The nanobody (VHH) considered here covers one face of a helix in the NadR/Ttd14 AAA domain-containing protein from Actinomycetes, along with nearby loops rich in basic residues. All structures and all changes in binding are computed predictions, and none has been checked by experiment.

The target sequence is: MYRKVADCAMGRNPGVMRFLSSTVEFMIIAVEGPSAAGKTTFCRGLDQTFVTEYRPTGREPDSDDIEVPAHYWANVSTSRWNTARILEGDTGLAVCDTDPMKLHHTWSLARIGAVPAERFELESELVREALVEKRIGFVDTVLVEFPAPEVLRERRDKDTSRERTDFELHLKLIEPMREWYRALDVVDPGRVLGWDVDINALRPRDRRYDASLLDALLAALPPL

The starting nanobody is: EVQLVESGGGVVQPGGSLRLSCAASGFTFSYYIMSWVRQAPGKGPEWVSSIADTGDATLYADSVKGRFTISRDNSKNTLYLQMNSLRPEDTALYYCAKELVGGRDVLLYSSQGTLVTVSS

Predicted starting complex, target first:
């Protein structure tokens, strides 16, 4: 699969040129699940270059001003989307280790009381603005897996390098993540599937940049 | 208003090198995928290369892989194309381009471009 330059629409405005690619169908998918679910292993098993998950830099915001972390995390989301777009352009398929739209993570933190609800609300507004400007979109399909807590604990026990208090926090985020993707599937059925799906049967979906889809998703979530 | 101004073109012998620059203004440069497009005499536009907003991912047309390197400096709102091992078929007017609405190679550019001529 390759990327072609479509014919430019030669401008009625001198010095401005547009062109469209009429290439093959393009698709972005994400692999999601709780900590220790095996997302990276799943992505590697697809034999496809993929967008890696966000890795802490040590410079994440630590400010009481909710504007600071809200802008930071919205920017992380848009940047991961742009990387997915480059990979999509290469082969027609981009695979993301976690959804580029990380708003669900801030939802989960707010849902369990770990961050103020106002932070989620502000980040939602920033993501909505980016969606309208097409700087971020909904992946065509999110592949989710929610292993039983016993399975996750067993996998954690085999990884002796992890702190146990962080693991217990991550367990608390599972149900909010499930609420998010259940709500998404309710408002746009078929966009959320399990990991056992045939990747080759997946197809591009409409509404990639549909801000009303975000609005419907947020309205379908439980109250904070 | 979006403005993209290319520079660095010139005449060079086969095997030579050139570095193109594109100064961007009128939009938040660091938000967007940026691309180079070229148009040879008598031909339609050809996509050359694209780079993600952070510079962490790049993509090249097969005809230029291994010879051209795209880069960007977001602090200077500038896009670059390092062209090495130039061939006569690289002769073209080169344009930088900003991704536009929809994100599927709908590119906006404003300029005369910068001319690269590779001849012996």
């Amino acid at each position: 699969m390759y990327r072609k330059v479509a014919d430019c629409a030669m401008g009625r405005n001198p010095g401005v040129m547009r062109f469209l690619s009429s290439t093959v169908e393009f698709m972005i998918i994400a692999v999601e699940g709780p900590s220790a679910a095996g997302k990276t292993t799943f992505c590697r098993g697809l034999d496809q270059t993929f967008v890696t998950e966000y890795r802490p830099t040590g410079r994440e915001p630590d400010s009481d001003d909710i504007e600071v972390p809200a802008h930071y995390w919205a920017n992380v989301s848009t940047s991961r989307w742009n990387t997915a777009r480059i990979l999509e352009g290469d082969t027609g398929l981009a695979v993301c280790d976690t959804d580029p739209m990380k708003l669900h993570h801030t939802w989960s933190l707010a849902r369990i009381g770990a961050v103020p609800a106002e932070r989620f609300e502000l980040e939602s507004e920033l993501v909505r603005e980016a969606l309208v400007e097409k700087r971020i979109g909904f992946v065509d399909t999110v592949l989710v897996e929610f292993p039983a807590p016993e399975v996750l604990r067993e996998r954690r026990d085999k990884d002796t390098s992890r702190e146990r208090t962080d693991f217990e926090l991550h367990l608390k985020l599972i149900e909010p993540m499930r609420e998010w993707y259940r709500a998404l599937d309710v408002v746009d059925p078929g966009r959320v599937l399990g990991w056992d799906v045939d990747i080759n049967a997946l197809r591009p979906r409409d509404r990639r940049y549909d801000a009303s889809l975000l609005d419907a998703l947020l309205a379908a979530l439980p109250p904070l | 208003e979006v403005q993209l101004v290319e520079s660095g073109g010139g005449v060079v012998q086969p095997g030579g090198s050139l570095r193109l620059s594109c100064a961007a203004s009128g939009f938040t440069f660091s938000y967007y995928i940026m691309s180079w497009v070229r148009q040879a005499p008598g031909k339609g536009p050809e996509w050359v290369s694209s780079i993600a907003d952070t510079g962490d991912a790049t993509l090249y047309a097969d005809s230029v892989k291994g010879r051209f390197t795209i880069s960007r400096d977001n602090s200077k709102n500038t896009l670059y194309l390092q062209m090495n091992s130039l061939r006569p078929e690289d002769t073209a007017l080169y344009y930088c381009a900003k991704e536009l609405v929809g994100g599927r190679d709908v590119l906006l550019y404003s300029s005369q471009g910068t001319l690269v001529t590779v001849s012996s």

Numbering is sequential along each chain and follows no antibody scheme. In the starting model, binder I33, D53, A57 and L59 lie along the target helix, and binder E99 forms a salt bridge with its R85. Each mutant carries one substitution in the binder and is compared with the baseline, the best design up to that point.

It would seem that I33->A leaves predicted affinity for the target far lower. I33, in the binder's CDR1, rests against N82, R85 and I86 of the target helix, whereas the alanine mutant cannot be placed with confidence. Trimming the branched side chain to a methyl group probably removes a hydrophobic anchor, and I33 stays.

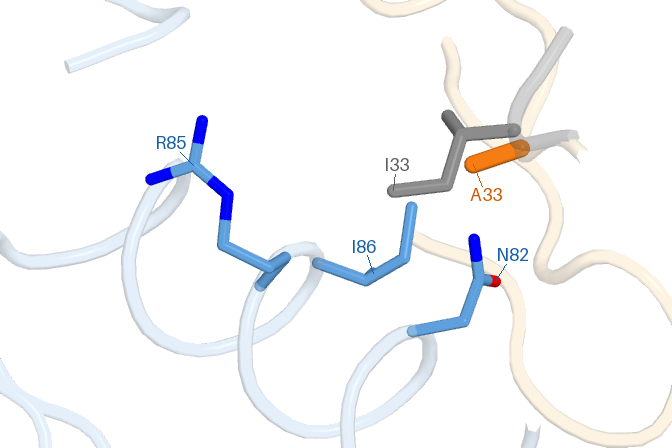
I33->A beside target N82, R85 and I86, with the old side chain gray, the new one orange and target residues blue. Dashes in these pictures mark polar contacts in a single prediction; only those that persist from model to model count as bonds in the text.

D53->Q probably impairs binding severely, according to the prediction. The CDR2 aspartate sits against target S79 and N82 and hydrogen-bonds to both; with glutamine, no reliable binding mode emerges. Glutamine can also form hydrogen bonds, so the site may need the shorter reach or the charge of aspartate, which is retained.

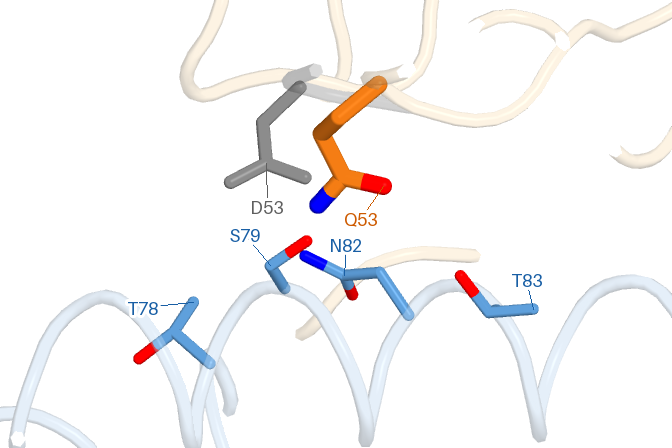
D53->Q with target T78, S79, N82 and T83.

The A52->S mutant is predicted to bind about as strongly as the baseline. Alanine grazes target N82, T83 and I86, and serine only N82 and I86. The binder shifts: its D53 gains a backbone hydrogen bond to target N82 as its Y31 loses one, and some packing against target R135 and S79 disappears. Either small residue seems to fit, and the baseline keeps alanine.

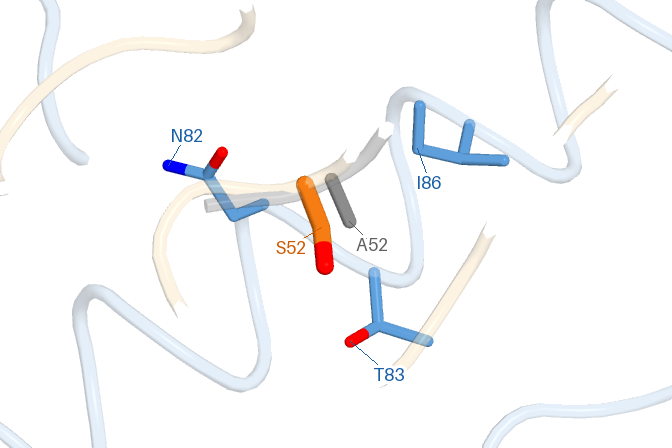
A52->S near target N82, T83 and I86.

With L100->V, modelled engagement of the target improves relative to the baseline. Neither leucine nor valine makes a persistent target contact at this CDR3 position, so the contacts do not explain the gain. A β-branched residue may favor a useful loop conformation, although that is conjecture. V100 is carried forward.

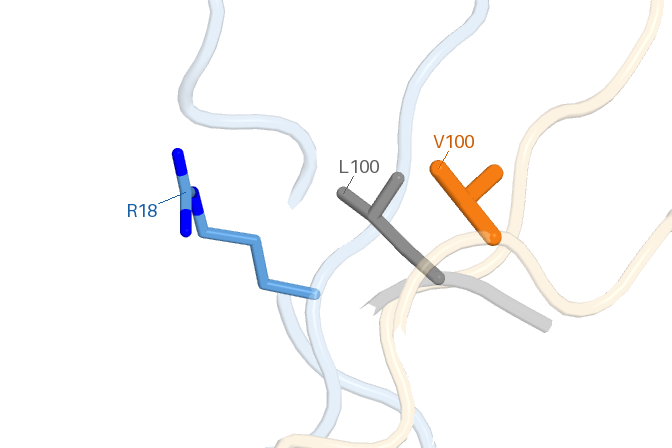
L100->V with target R18.

The substitution D105->Y is computed to destabilize binding. Binder D105, paired with target R3 in the starting model, only brushes target R18 in the current baseline. Tyrosine settles against target F19, and the binder moves. The aromatic contact apparently fails to repay the rearrangement or the lost charge, so aspartate remains.

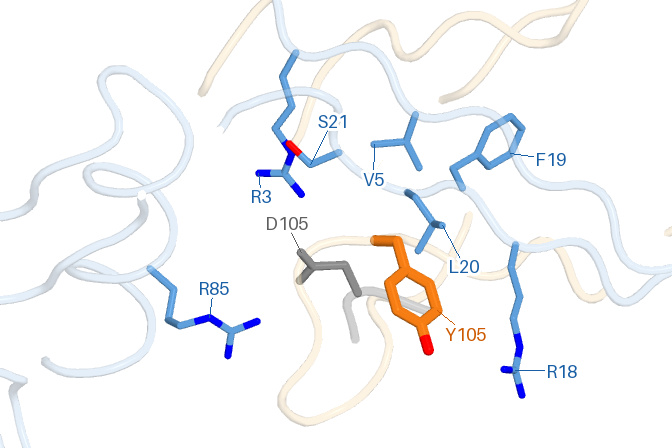
D105->Y among target residues including R3, R18, F19 and L20.

In the I33->D mutant, the binder's predicted hold on the target is much weaker. The baseline isoleucine lies against target N82 and I86, while aspartate yields no trustworthy placement. Taken with the alanine result, this suggests that the position needs nonpolar bulk, even with the positive target R85 nearby. The substitution is dropped.

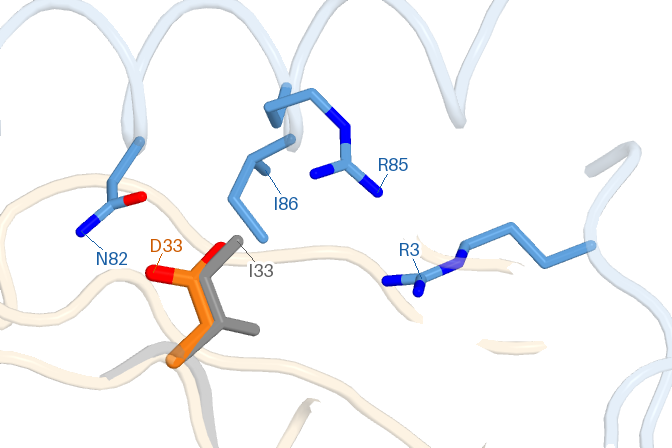
I33->D, with the mutant superposed on the earlier design's pose, beside target R3, N82, R85 and I86.

L59->A appears to leave predicted affinity about where it was. Leucine touches target G89 and D90 at the end of the helix, and alanine still reaches D90. The contact with G89 therefore seems to contribute little. With no gain, the baseline keeps L59.

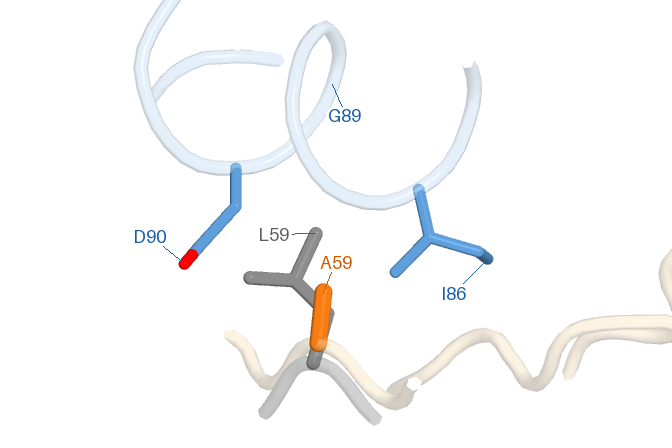
L59->A with target I86, G89 and D90.

G102->R is expected to improve binding greatly. The CDR3 glycine lies at the fringe of target K134 and Y209, and arginine makes only a glancing contact with target M10. The binder repositions, however, bringing its framework P45 against target R18 and its W47 against target R3 and L20. The benefit is plausibly indirect: replacing a flexible glycine may reshape the loop so that more framework meets the target. R102 joins V100 in the baseline.

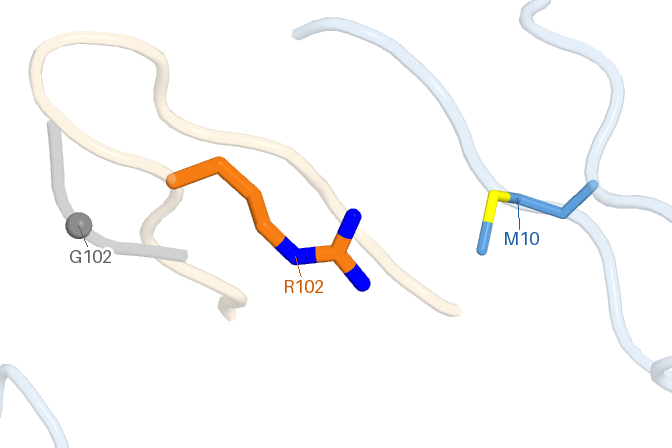
G102->R near target M10, with the old binder superposed on the new pose.

The V106->D mutant is modelled as binding far less strongly than this baseline. Valine leans on target L20, and its backbone hydrogen-bonds to those of target L20 and S21, as neighboring β-strands do. Aspartate keeps the packing but loses the pairing. The binder shifts, gaining contacts with target R85 and G89 while its framework loses contacts with target V5 and R18. Aspartate has a low strand propensity and puts a charge beside a leucine, either of which could explain the loss. V106 stays.

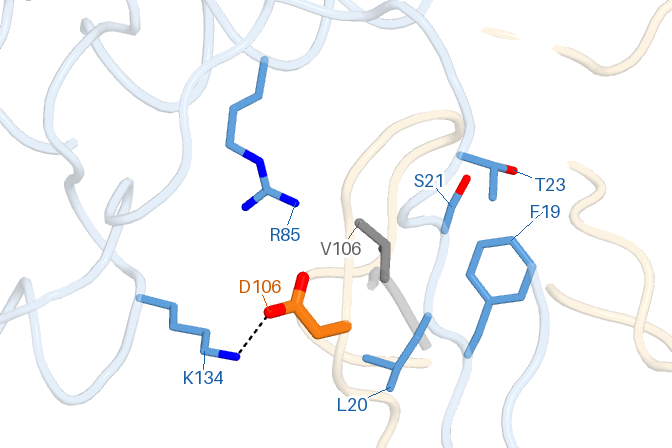
V106->D with target F19, L20, S21, T23, R85 and K134.

For R104->T, computed engagement is sharply reduced relative to the baseline. By this stage binder R104 forms a salt bridge with target D140, hydrogen-bonds to the backbones of target T23, F26 and R205, and lies against target T23, V24 and R208, despite the like charge of R208. Threonine only skims target S21, and the displaced binder loses packing against target M17, R18 and L20 while gaining some at R85. A short, neutral side chain presumably cannot sustain the network, so arginine is kept.

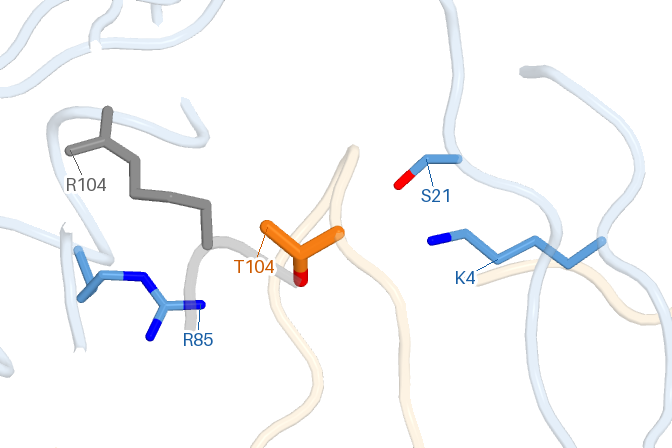
R104->T with target K4, S21 and R85, the old binder superposed on the new pose.

The substitution R104->W is predicted to be strongly destabilizing for binding. Tryptophan exchanges the whole arginine network for packing against target F26. As the binder moves, its P45 trades target R18 for M17, its V37 leaves target V5, and its Y31 loses the hydrogen bond to target N82. Size alone seems unable to replace the charge and hydrogen-bond donors of arginine, and the baseline stands.

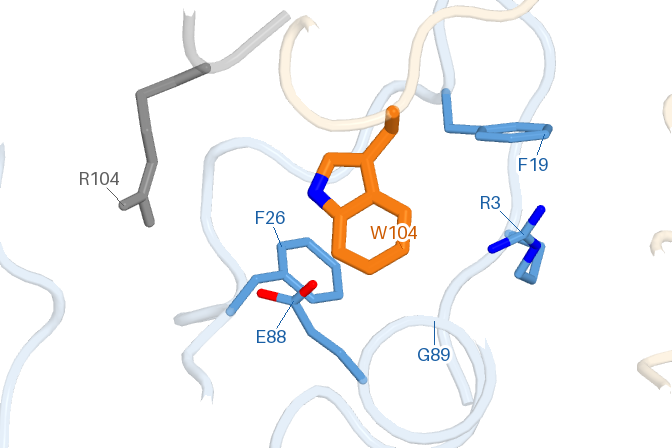
R104->W with target R3, F19, F26, E88 and G89, the old binder superposed on the new pose.

In the L59->W mutant, the modelled hold on the target is far weaker. Leucine now contacts target R3 as well as G89 and D90, but tryptophan gives no dependable model of the complex. Since alanine is tolerated in an earlier baseline, crowding by the large indole ring is the likelier cause than loss of the leucine contacts. L59 remains.

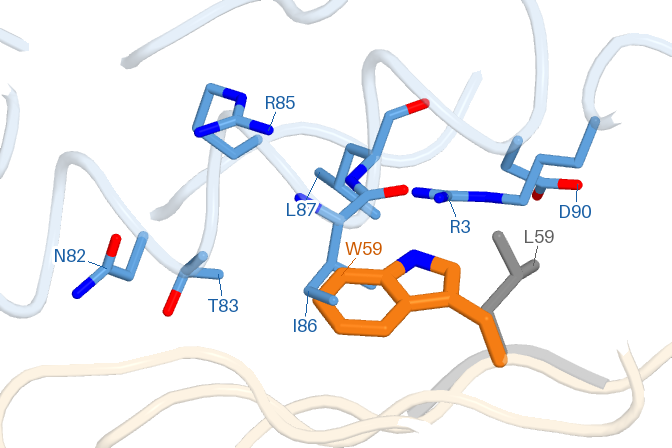
L59->W, with the mutant superposed on the earlier design's pose, near target R3, I86, L87 and D90.

It would seem that D53->H leaves computed affinity much lower. Histidine still touches target S79 and N82 but hydrogen-bonds only to N82. Binder Y31 also loses its bond to target N82, and binder V37 and L59 part from target V5 and G89, respectively. As with glutamine, a larger and mostly neutral side chain appears unable to stand in for the compact carboxylate, which stays.

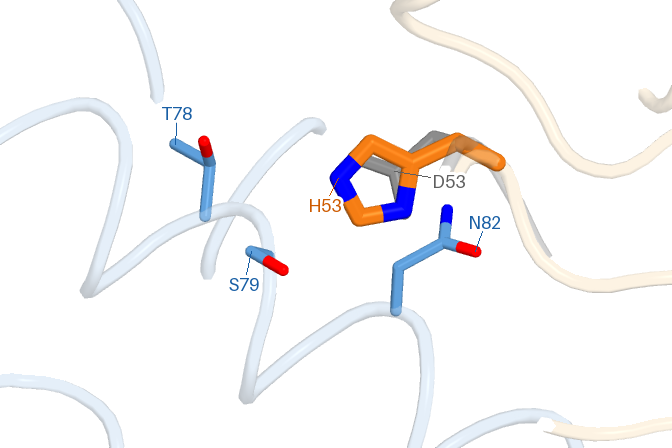
D53->H with target T78, S79 and N82.

L107->Y probably makes little difference to predicted binding. Leucine covers M17, R18 and F19 of the target strand. Tyrosine keeps these contacts and extends to target C8 and M10, while binder D105 gains a hydrogen bond to target S22. The contacts do not explain why these additions bring no clear benefit, and leucine is retained.

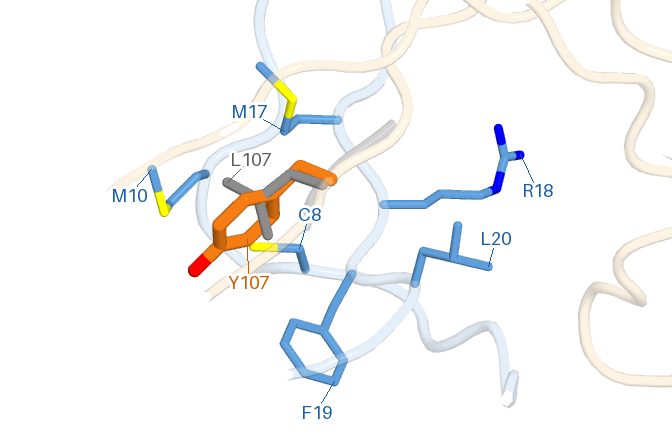
L107->Y with target C8, M10, M17, R18, F19 and L20.

The best design overall carries L100->V and G102->R. Its interface is modelled with confidence, and it is predicted to bind far better than the starting nanobody.

Its sequence is: EVQLVESGGGVVQPGGSLRLSCAASGFTFSYYIMSWVRQAPGKGPEWVSSIADTGDATLYADSVKGRFTISRDNSKNTLYLQMNSLRPEDTALYYCAKEVVRGRDVLLYSSQGTLVTVSS

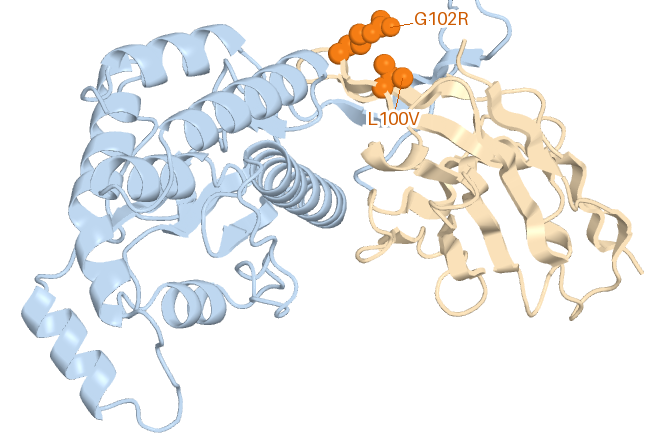
The whole final complex, with the target pale blue, the binder pale orange and the side chains introduced by L100->V and G102->R as orange spheres.

The predictions favor a binder that holds both the helix and the strand of this target. At the helix, they call for a sizeable hydrophobic side chain at binder position 33, such as isoleucine, and an aspartate at 53 that bonds to both target S79 and N82. Along the strand, binder V106, L108 and S110 pair with the target backbone, while binder R104 supplies a long, positive side chain that reaches target D140 and nearby backbone groups. Valine at binder position 100, which rests on target M17 in the final model, and arginine at 102 are favored, perhaps for the shape they give CDR3.

There is some latitude in the binder for serine at 52, alanine at 59 and tyrosine at 107. The substitutions to avoid are those that shrink position 33, place an acid at 33 or 106, enlarge D53, replace R104, or introduce a large aromatic ring at 59 or 105.